Tuning a nanobody against BUD32

The target is BUD32, a subunit of the EKC/KEOPS complex, from the Leotiomyceta fungi. The site is a helical stretch and the loops around it.

Target sequence: MSMTLLGRGANGTVYQLTPFIAVKIARTGPYEEIDHLHEQKVFELLEEQDRIPFLIESFYRTPLSTFLELADEGSVAQHLNRYQERLGPQVLRVTEHLEPLTIRRWMAQLCLAAAGLERIGLTHGDIRPHNMLLDKEWDLKLSDFDRAIGMGEDIPVLTEPFGRRLHDGEDGVSGTYGKSGAHTETFAIGSVFYTLLRGHEPYETERWGRDHDIILMDKFENK

Starting nanobody: QVQLVETGGGLVQAGGSLRLSCVASGGNFDVAVMGWFRQAPGKERDFVAGIIFSNGKIYYQDSVKGRFTISRDNAKNTVYLQMNSLKPEDTAVYYCKAHVPLLTPLNLIIRVWGRGTLVTVSS

A model of the two together, with the target as the first chain:
């Protein structure tokens, strides 16, 4: 049986195993293996709660493998990418836009998923179109819980522009991502909304070259 | 409030040795993994070495195998990086990183970085 590659992430690689099943296999490395177990602990916590809608579900796990429902229609990011003309990291043109009713539906589903996690004291920590998977009815399956942490915990990593660094005058240490909470999830959701409306991420139409991450960080710090 | 403190950086001639230490403090819990990353000027932070505390499994980046040795203190949340046969390309800020399970009902892992210690290898 051959497996079709669906995606590569920081701590694991996802394959389609059957028409109904995806498997995430941990990457080799000490942090990657521990992060894979972390995501599995999140799935265990979710199984102990009343079901939270619009989250991807895991039904079987081994130490290095997580078995997931297959999200038939891929990610929101994949669909946006089909309507983008690019030069490297720069989006030159958006050729087609999502329908407003679709955007409204997905944003409502995303907010319900995030609110459900909040009720059990968690943040997702990586809300962005790449992690917004879609089932065969084109309903949201929010995925990738390896950055999920308890509310109020220090955030060691975020993906810009769906997160930002603190600046002088904010509560916390300037240049860090601060503590997780509703405010960090709301910022990510806002960046998703912008992305769905515009068909590209904030600042993606600008040409930055090799200094891309540094320039993006400066723009957020000055806002 | 887990904090990581690196020590042992400094200036050394090529071919020399340094020993880095990292201590995790600020709570009563076991570390899941500790290790080292390094960042040269203008470069991304790269993995160097790590150890999983539960089983002792050790990982090295290929470029440091045979020259660097990671070890831990059996009784403490502490790791060491013995760096031998140092080369100018080993010049970087070395960061300790740990993943630590919380002793809360959620029992989730948090990720903590140290502030780094500078290693300079002169030719």

Numbering runs sequentially along each chain, without an antibody scheme. All structures and binding changes here are computed, not measured in the lab. Each trial changes the parent sequence, meaning the best design so far. Changed residues always belong to the nanobody, and the residues they touch belong to the target.

Trial 1 changes isoleucine 109 to valine and arginine 111 to leucine, both in CDR3. Ile109 packs against the target's His38 and makes a backbone hydrogen bond with it, while Arg111 forms a salt bridge with Asp35 and a hydrogen bond to the Asp146 backbone. The prediction places the pair far below the parent sequence, with no reliable pose. Leucine cannot replace either polar bond of arginine, a plausible cause, though the shorter valine may also contribute.

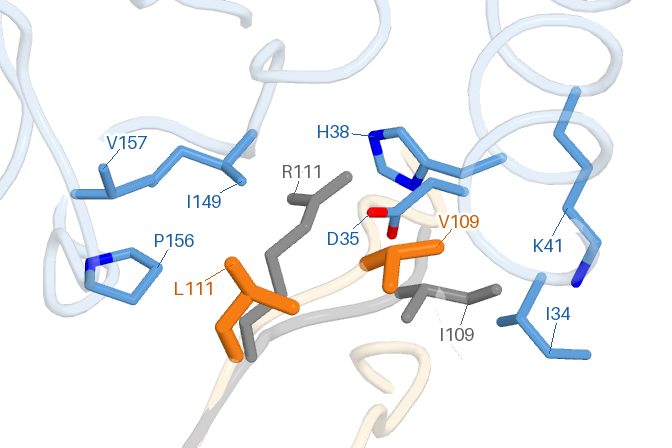
Arginine 111 to leucine and isoleucine 109 to valine, overlaid on the parent pose near target Asp35 and His38, with old side chains gray, new ones orange and target residues blue. The close-ups each come from a single predicted structure, whose polar contacts are dashed; only those that persist from model to model count as bonds in the text.

Trial 2 combines isoleucine 109 to valine with leucine 108 to isoleucine. Both original residues touch the target's His38, and Leu108 also reaches Ile149. The predicted outcome is a large loss, with no dependable placement. Arg111 is intact this time, so shape alone seems to matter here: both replacements stay hydrophobic, but one is shorter and the other branches closer to the backbone.

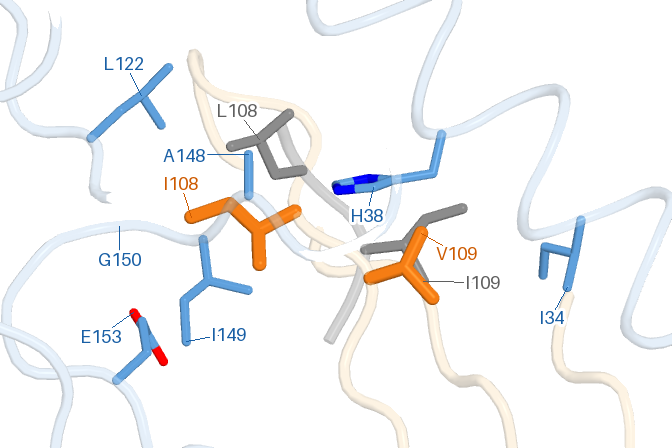
Leucine 108 to isoleucine and isoleucine 109 to valine, near target His38 and Ile149.

Trial 3 changes valine 33 to phenylalanine in CDR1, tyrosine 59 to arginine in CDR2, and asparagine 107 to tyrosine and isoleucine 109 to glutamine in CDR3. Val33 sits against the target's Pro30, Tyr31 and Ile34. Tyr59 lies over Gly29, Pro30 and Glu33, hydrogen bonding to the last. Asn107 grazes Lys41, and Ile109 holds His38. Binding is predicted to be much weaker, and the pose is uncertain. Arginine could in principle pair with Glu33, but disturbing all three loops probably costs more than that could repay.

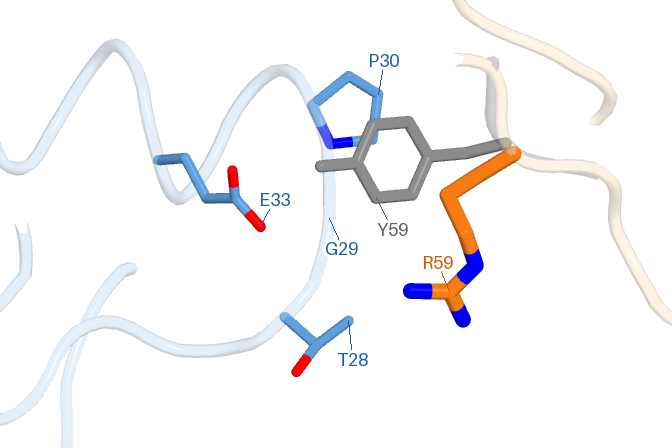
Tyrosine 59 to arginine, overlaid on the parent pose beside target Gly29, Pro30 and Glu33.

Trial 4 changes alanine 32 to threonine in CDR1 and histidine 99 to arginine in CDR3. Ala32 touches the target's Ile34, while His99 rests on Tyr31 and hydrogen bonds to Asp35. As a result, much of the predicted affinity is lost, and no convincing complex forms. Both replacements are larger and may crowd the helix, even though arginine's charge suits Asp35.

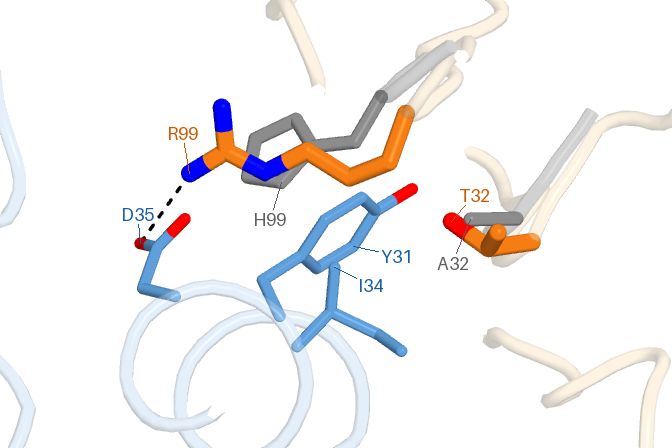
Histidine 99 to arginine and alanine 32 to threonine, near target Tyr31, Ile34 and Asp35.

Trial 5 changes proline 101 to arginine and isoleucine 109 to leucine in CDR3. Pro101 has no lasting contact, and Ile109 sits on the target's His38. The prediction puts this variant above the parent sequence, so both changes carry forward. Leu109 keeps the His38 contacts and adds Ile34, which Arg101 only brushes. The nanobody's Leu106 gives up its packing on the target's Leu45, while Leu108 now reaches Leu45 and Leu122. Better hydrophobic packing may explain the gain, though neither change is tested alone.

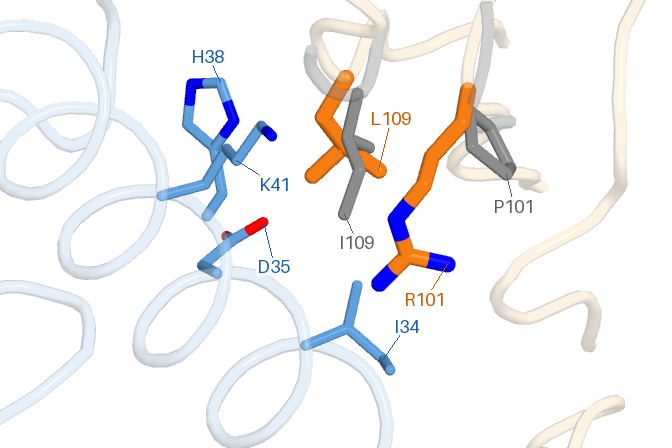
Isoleucine 109 to leucine and proline 101 to arginine, near target Ile34, His38 and Lys41.

Trial 6 changes valine 33 to histidine, glycine 35 to valine, lysine 97 to tyrosine and leucine 108 to tyrosine. The first three all meet the target's Tyr31, with Gly35 and Lys97 making backbone hydrogen bonds. Leu108 lies among His38, Leu45, Leu122 and Ile149. The modelled outcome is a severe loss, with no trustworthy pose. Every replacement adds bulk, which likely leaves too little room, particularly around Tyr31.

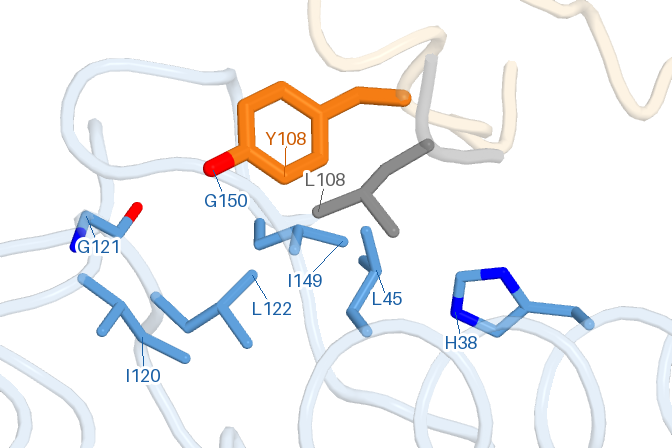
Leucine 108 to tyrosine, overlaid on the parent pose among target His38, Leu45, Leu122 and Ile149.

Trial 7 changes valine 33 to alanine, arginine 101 to tyrosine, leucine 108 to glutamine and arginine 111 to leucine. Arg101 only skims the target's Ile34, but Val33 covers the Tyr31 patch, Leu108 the Ile149 patch, and Arg111 pairs with Asp35. The computed call is greatly weakened binding, without a settled pose. Reduced packing, a polar group on a greasy surface and a missing salt bridge could each be responsible.

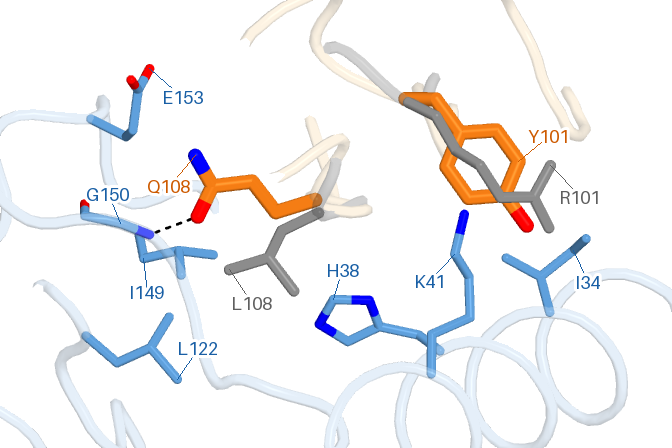
Leucine 108 to glutamine and arginine 101 to tyrosine, near target Ile34, His38, Leu122 and Ile149.

Trial 8 changes proline 105 to arginine in CDR3 and returns leucine 109 to isoleucine. Pro105 makes no steady contact, while Leu109 touches the target's Ile34 and His38. Predicted affinity is neither appreciably gained nor lost, and the parent sequence stays. Ile109 keeps the same contacts and Arg105 grazes Ile120 and Gly121, while the nanobody's Ile52 loses Ile34 and its Leu108 loses Leu122. Either isomer seems workable at 109, which cautions against crediting leucine alone for trial 5.

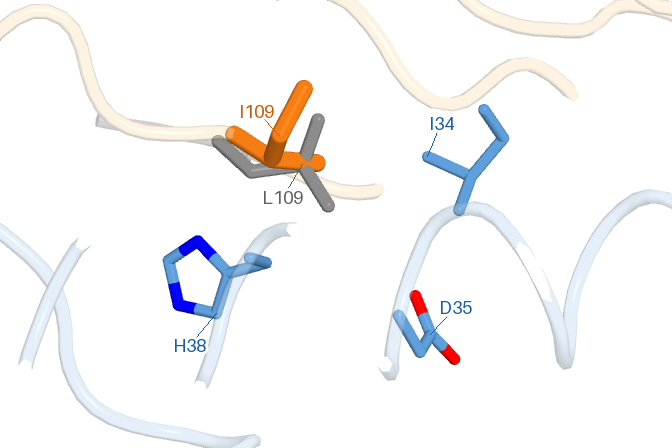
Leucine 109 to isoleucine, beside target Ile34, Asp35 and His38.

Trial 9 changes leucine 108 to valine and arginine 111 to leucine. Leu108 spans the target's His38, Leu45, Leu122 and Ile149, and Arg111 engages Asp35, Asp146 and Pro156. The variant is predicted to fall far below the parent sequence and cannot be placed reliably. Valine may be too short for its patch. Leucine at 111 has again accompanied a collapse, though always alongside other changes.

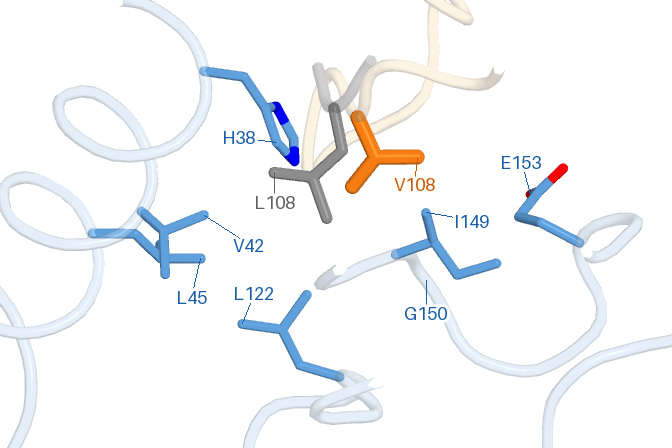
Leucine 108 to valine, near target His38, Leu45, Leu122 and Ile149.

Trial 10 changes valine 31 to threonine in CDR1, plus proline 105 to arginine, leucine 109 to isoleucine and isoleucine 110 to threonine in CDR3. Val31 and Pro105 have no regular partners, Leu109 touches the target's Ile34 and His38, and Ile110 leans on Glu153. The predicted outcome is a loss. Arg105 hydrogen bonds to the Ile120 backbone and Ile109 keeps its contacts, but Thr110 leaves Glu153. Thr31 grazes Ile34, which gains the nanobody's His99 but loses its Ala32 and Ile52. Since trial 8 tolerates the other two changes, one or both threonines are the likely cause.

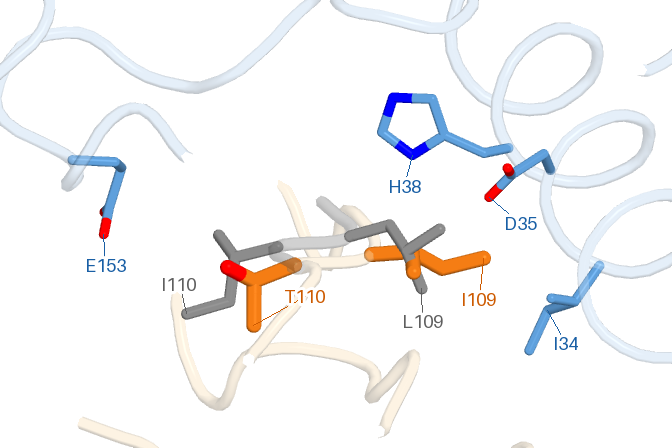
Leucine 109 to isoleucine and isoleucine 110 to threonine, near target Ile34, His38 and Glu153.

Trial 11 changes asparagine 55 to serine and isoleucine 58 to glutamate in CDR2, with arginine 101 to isoleucine and isoleucine 110 to glutamine in CDR3. The CDR2 pair has no steady contact, Arg101 brushes the target's Ile34, and Ile110 rests on Glu153. Binding is predicted to improve, and all four changes carry forward. Ser55 and Glu58 still have no partners, Ile101 grazes Lys41, Gln110 grazes Glu153 and Asp154, and the nanobody's Leu108 loses Leu122. A long polar side chain may suit that acidic edge, but the contacts do not really explain the gain.

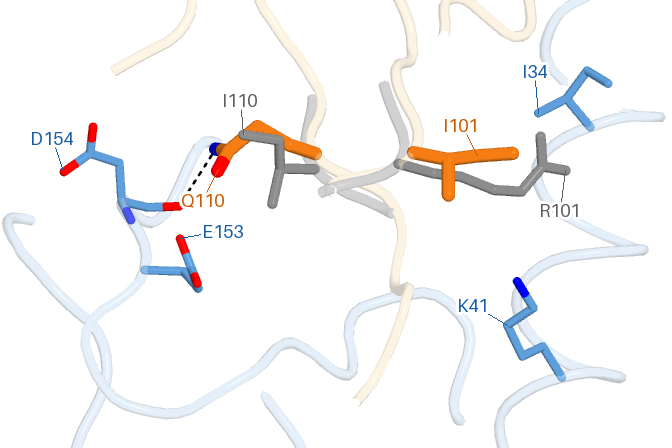
Isoleucine 110 to glutamine and arginine 101 to isoleucine, near target Lys41, Glu153 and Asp154.

Trial 12 changes threonine 104 to asparagine and proline 105 to arginine, CDR3 neighbors with no stable target contact. As a result, predicted affinity is gained, and this becomes the parent sequence. Asn104 lightly touches the target's Glu153, and Arg105 hydrogen bonds to the Ile120 backbone. Arginine's reach may help secure the loop tip, but it brings no overall gain in trials 8 and 10, so its value seems to depend on context.

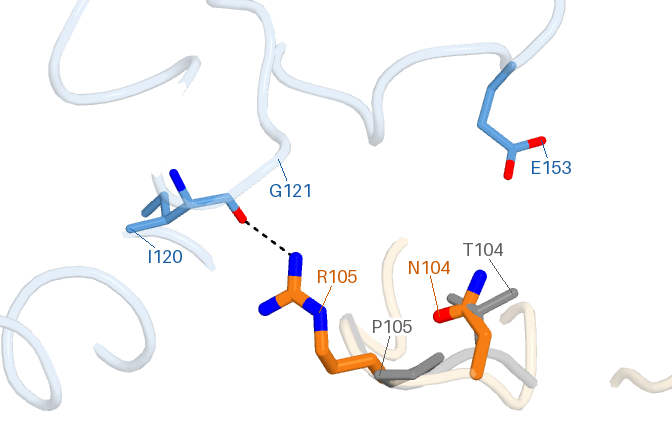
Proline 105 to arginine and threonine 104 to asparagine, near target Ile120, Gly121 and Glu153.

Trial 13 changes alanine 32 to glycine and asparagine 104 to leucine. Ala32 packs against the target's Ile34, and Asn104 skims Glu153. The prediction ranks the pair far below the parent sequence. Gly32 hardly reaches Ile34, and Leu104 has no steady partner. The nanobody's Gln110 gains a hydrogen bond to Glu153, but its Tyr59 stops packing on Glu33 and its Leu108 leaves Leu45. Glycine removes a methyl group and may loosen CDR1, while leucine is probably a poor neighbor for an acidic loop.

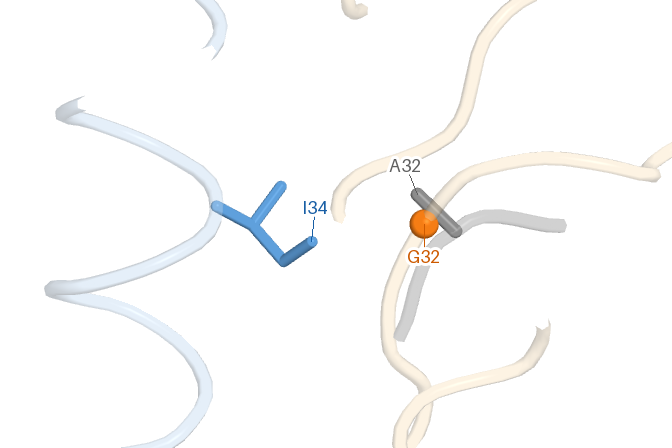
Alanine 32 to glycine, beside target Ile34.

Trial 14 changes valine 33 to phenylalanine and leucine 109 to serine. Val33 meets the target's Pro30, Tyr31 and Ile34, and Leu109 meets Ile34 and His38. The expected outcome is a heavy loss, with no credible pose. Phenylalanine is probably too large, and serine offers little hydrophobic surface, so the helix may lose its cover in two places.

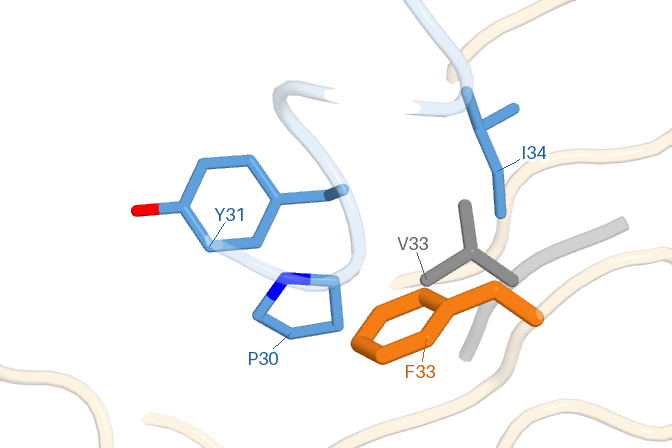
Valine 33 to phenylalanine, near target Pro30, Tyr31 and Ile34.

Trial 15 changes glycine 35 to tyrosine, tyrosine 59 to tryptophan, arginine 105 to asparagine and leucine 106 to proline. Gly35 hydrogen bonds to the target's Tyr31, Tyr59 to Glu33 and Arg105 to Ile120, while Leu106 brushes the surface around Leu45 and Leu122. Predicted binding is far weaker, and the pose is unresolved. A ring in place of glycine could block Tyr31, although the lost hydroxyl at 59 and a reshaped CDR3 are also suspects.

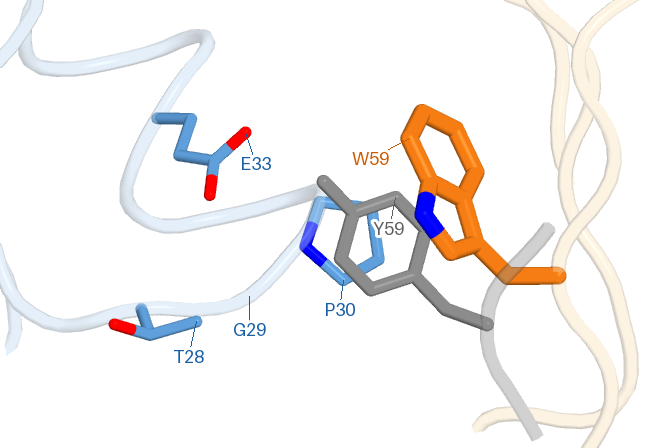
Tyrosine 59 to tryptophan, near target Gly29, Pro30 and Glu33.

Trial 16 changes arginine 105 to glutamine and leucine 108 to phenylalanine. Arg105 bonds to the target's Ile120 backbone, and Leu108 touches His38, Lys41, Leu45 and Ile149. With these changes, modelled affinity is lost. Gln105 finds no steady partner. Phe108 keeps Leu45 and Ile149 and adds Leu122, but leaves His38 and Lys41, and the nanobody's Leu109 loses its backbone bond to His38. The ring may be shifting the loop away from the helix, while glutamine seems too short to stand in for arginine.

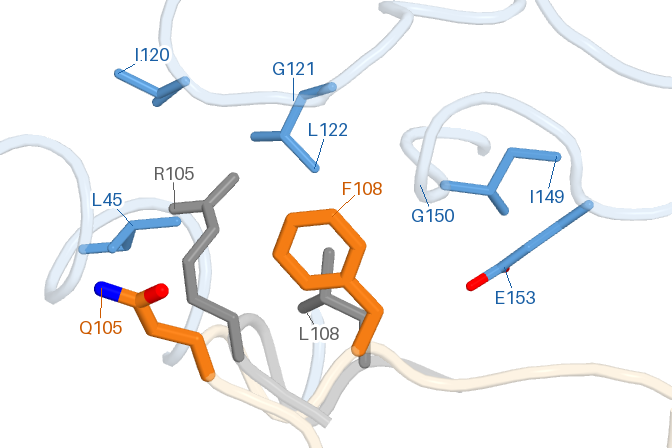
Leucine 108 to phenylalanine and arginine 105 to glutamine, near target Leu45, Ile120, Leu122 and Ile149.

Trial 17 changes tyrosine 59 to histidine and leucine 102 to proline. Tyr59 covers the target's Gly29 and Pro30 and bonds to Glu33, while CDR3's Leu102 just reaches Glu153. The prediction places this below the parent sequence. His59 keeps Gly29 and Pro30 but loses Glu33, and Pro102 has no steady contact. The nanobody's Lys57 picks up a salt bridge with Glu33 and its Leu109 touches Asp35, apparently without compensating. Histidine probably lacks tyrosine's reach, and proline may also distort CDR3.

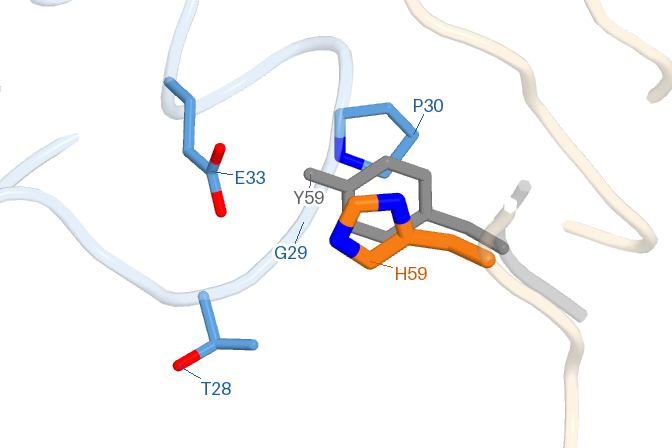
Tyrosine 59 to histidine, near target Gly29, Pro30 and Glu33.

The best design is the one from trial 12, with a confidently modelled interface and predicted binding far better than the start. It carries Ser55, Glu58, Ile101, Asn104, Arg105, Leu109 and Gln110.

Final nanobody: QVQLVETGGGLVQAGGSLRLSCVASGGNFDVAVMGWFRQAPGKERDFVAGIIFSSGKEYYQDSVKGRFTISRDNAKNTVYLQMNSLKPEDTAVYYCKAHVILLNRLNLLQRVWGRGTLVTVSS

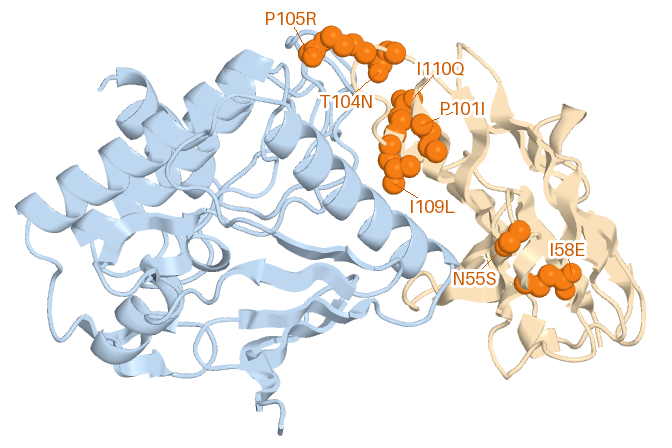
The whole final complex, with the target pale blue, the nanobody pale orange and side chains that differ from the start as orange spheres.

Since every trial combines changes, preferences at single positions remain inferences. Around the target's Pro30, Tyr31 and Ile34, the predictions favor a close fit: small Ala32, Val33 and Gly35 on the nanobody, supported by its framework Phe37 and Phe47 and by Ile52, Lys97 and His99. The target's acids suit hydrogen bond donors with the right reach, Tyr59 for Glu33 and His99 and Arg111 for Asp35. The surface from the target's His38 to Leu45 and Ile149 favors leucine at nanobody position 108, with leucine or isoleucine at 109 against Ile34 and His38.

The predicted gains come from keeping that core nearly intact and changing its edges, ending with Arg105 reaching the target's Ile120 backbone and polar Asn104 and Gln110 near its Glu153. The predictions argue against adding bulk around the target's Tyr31, trimming nanobody positions 32 or 33, putting shorter, polar or aromatic side chains at 108, using short or polar ones at 109, and giving up the salt bridge from Arg111.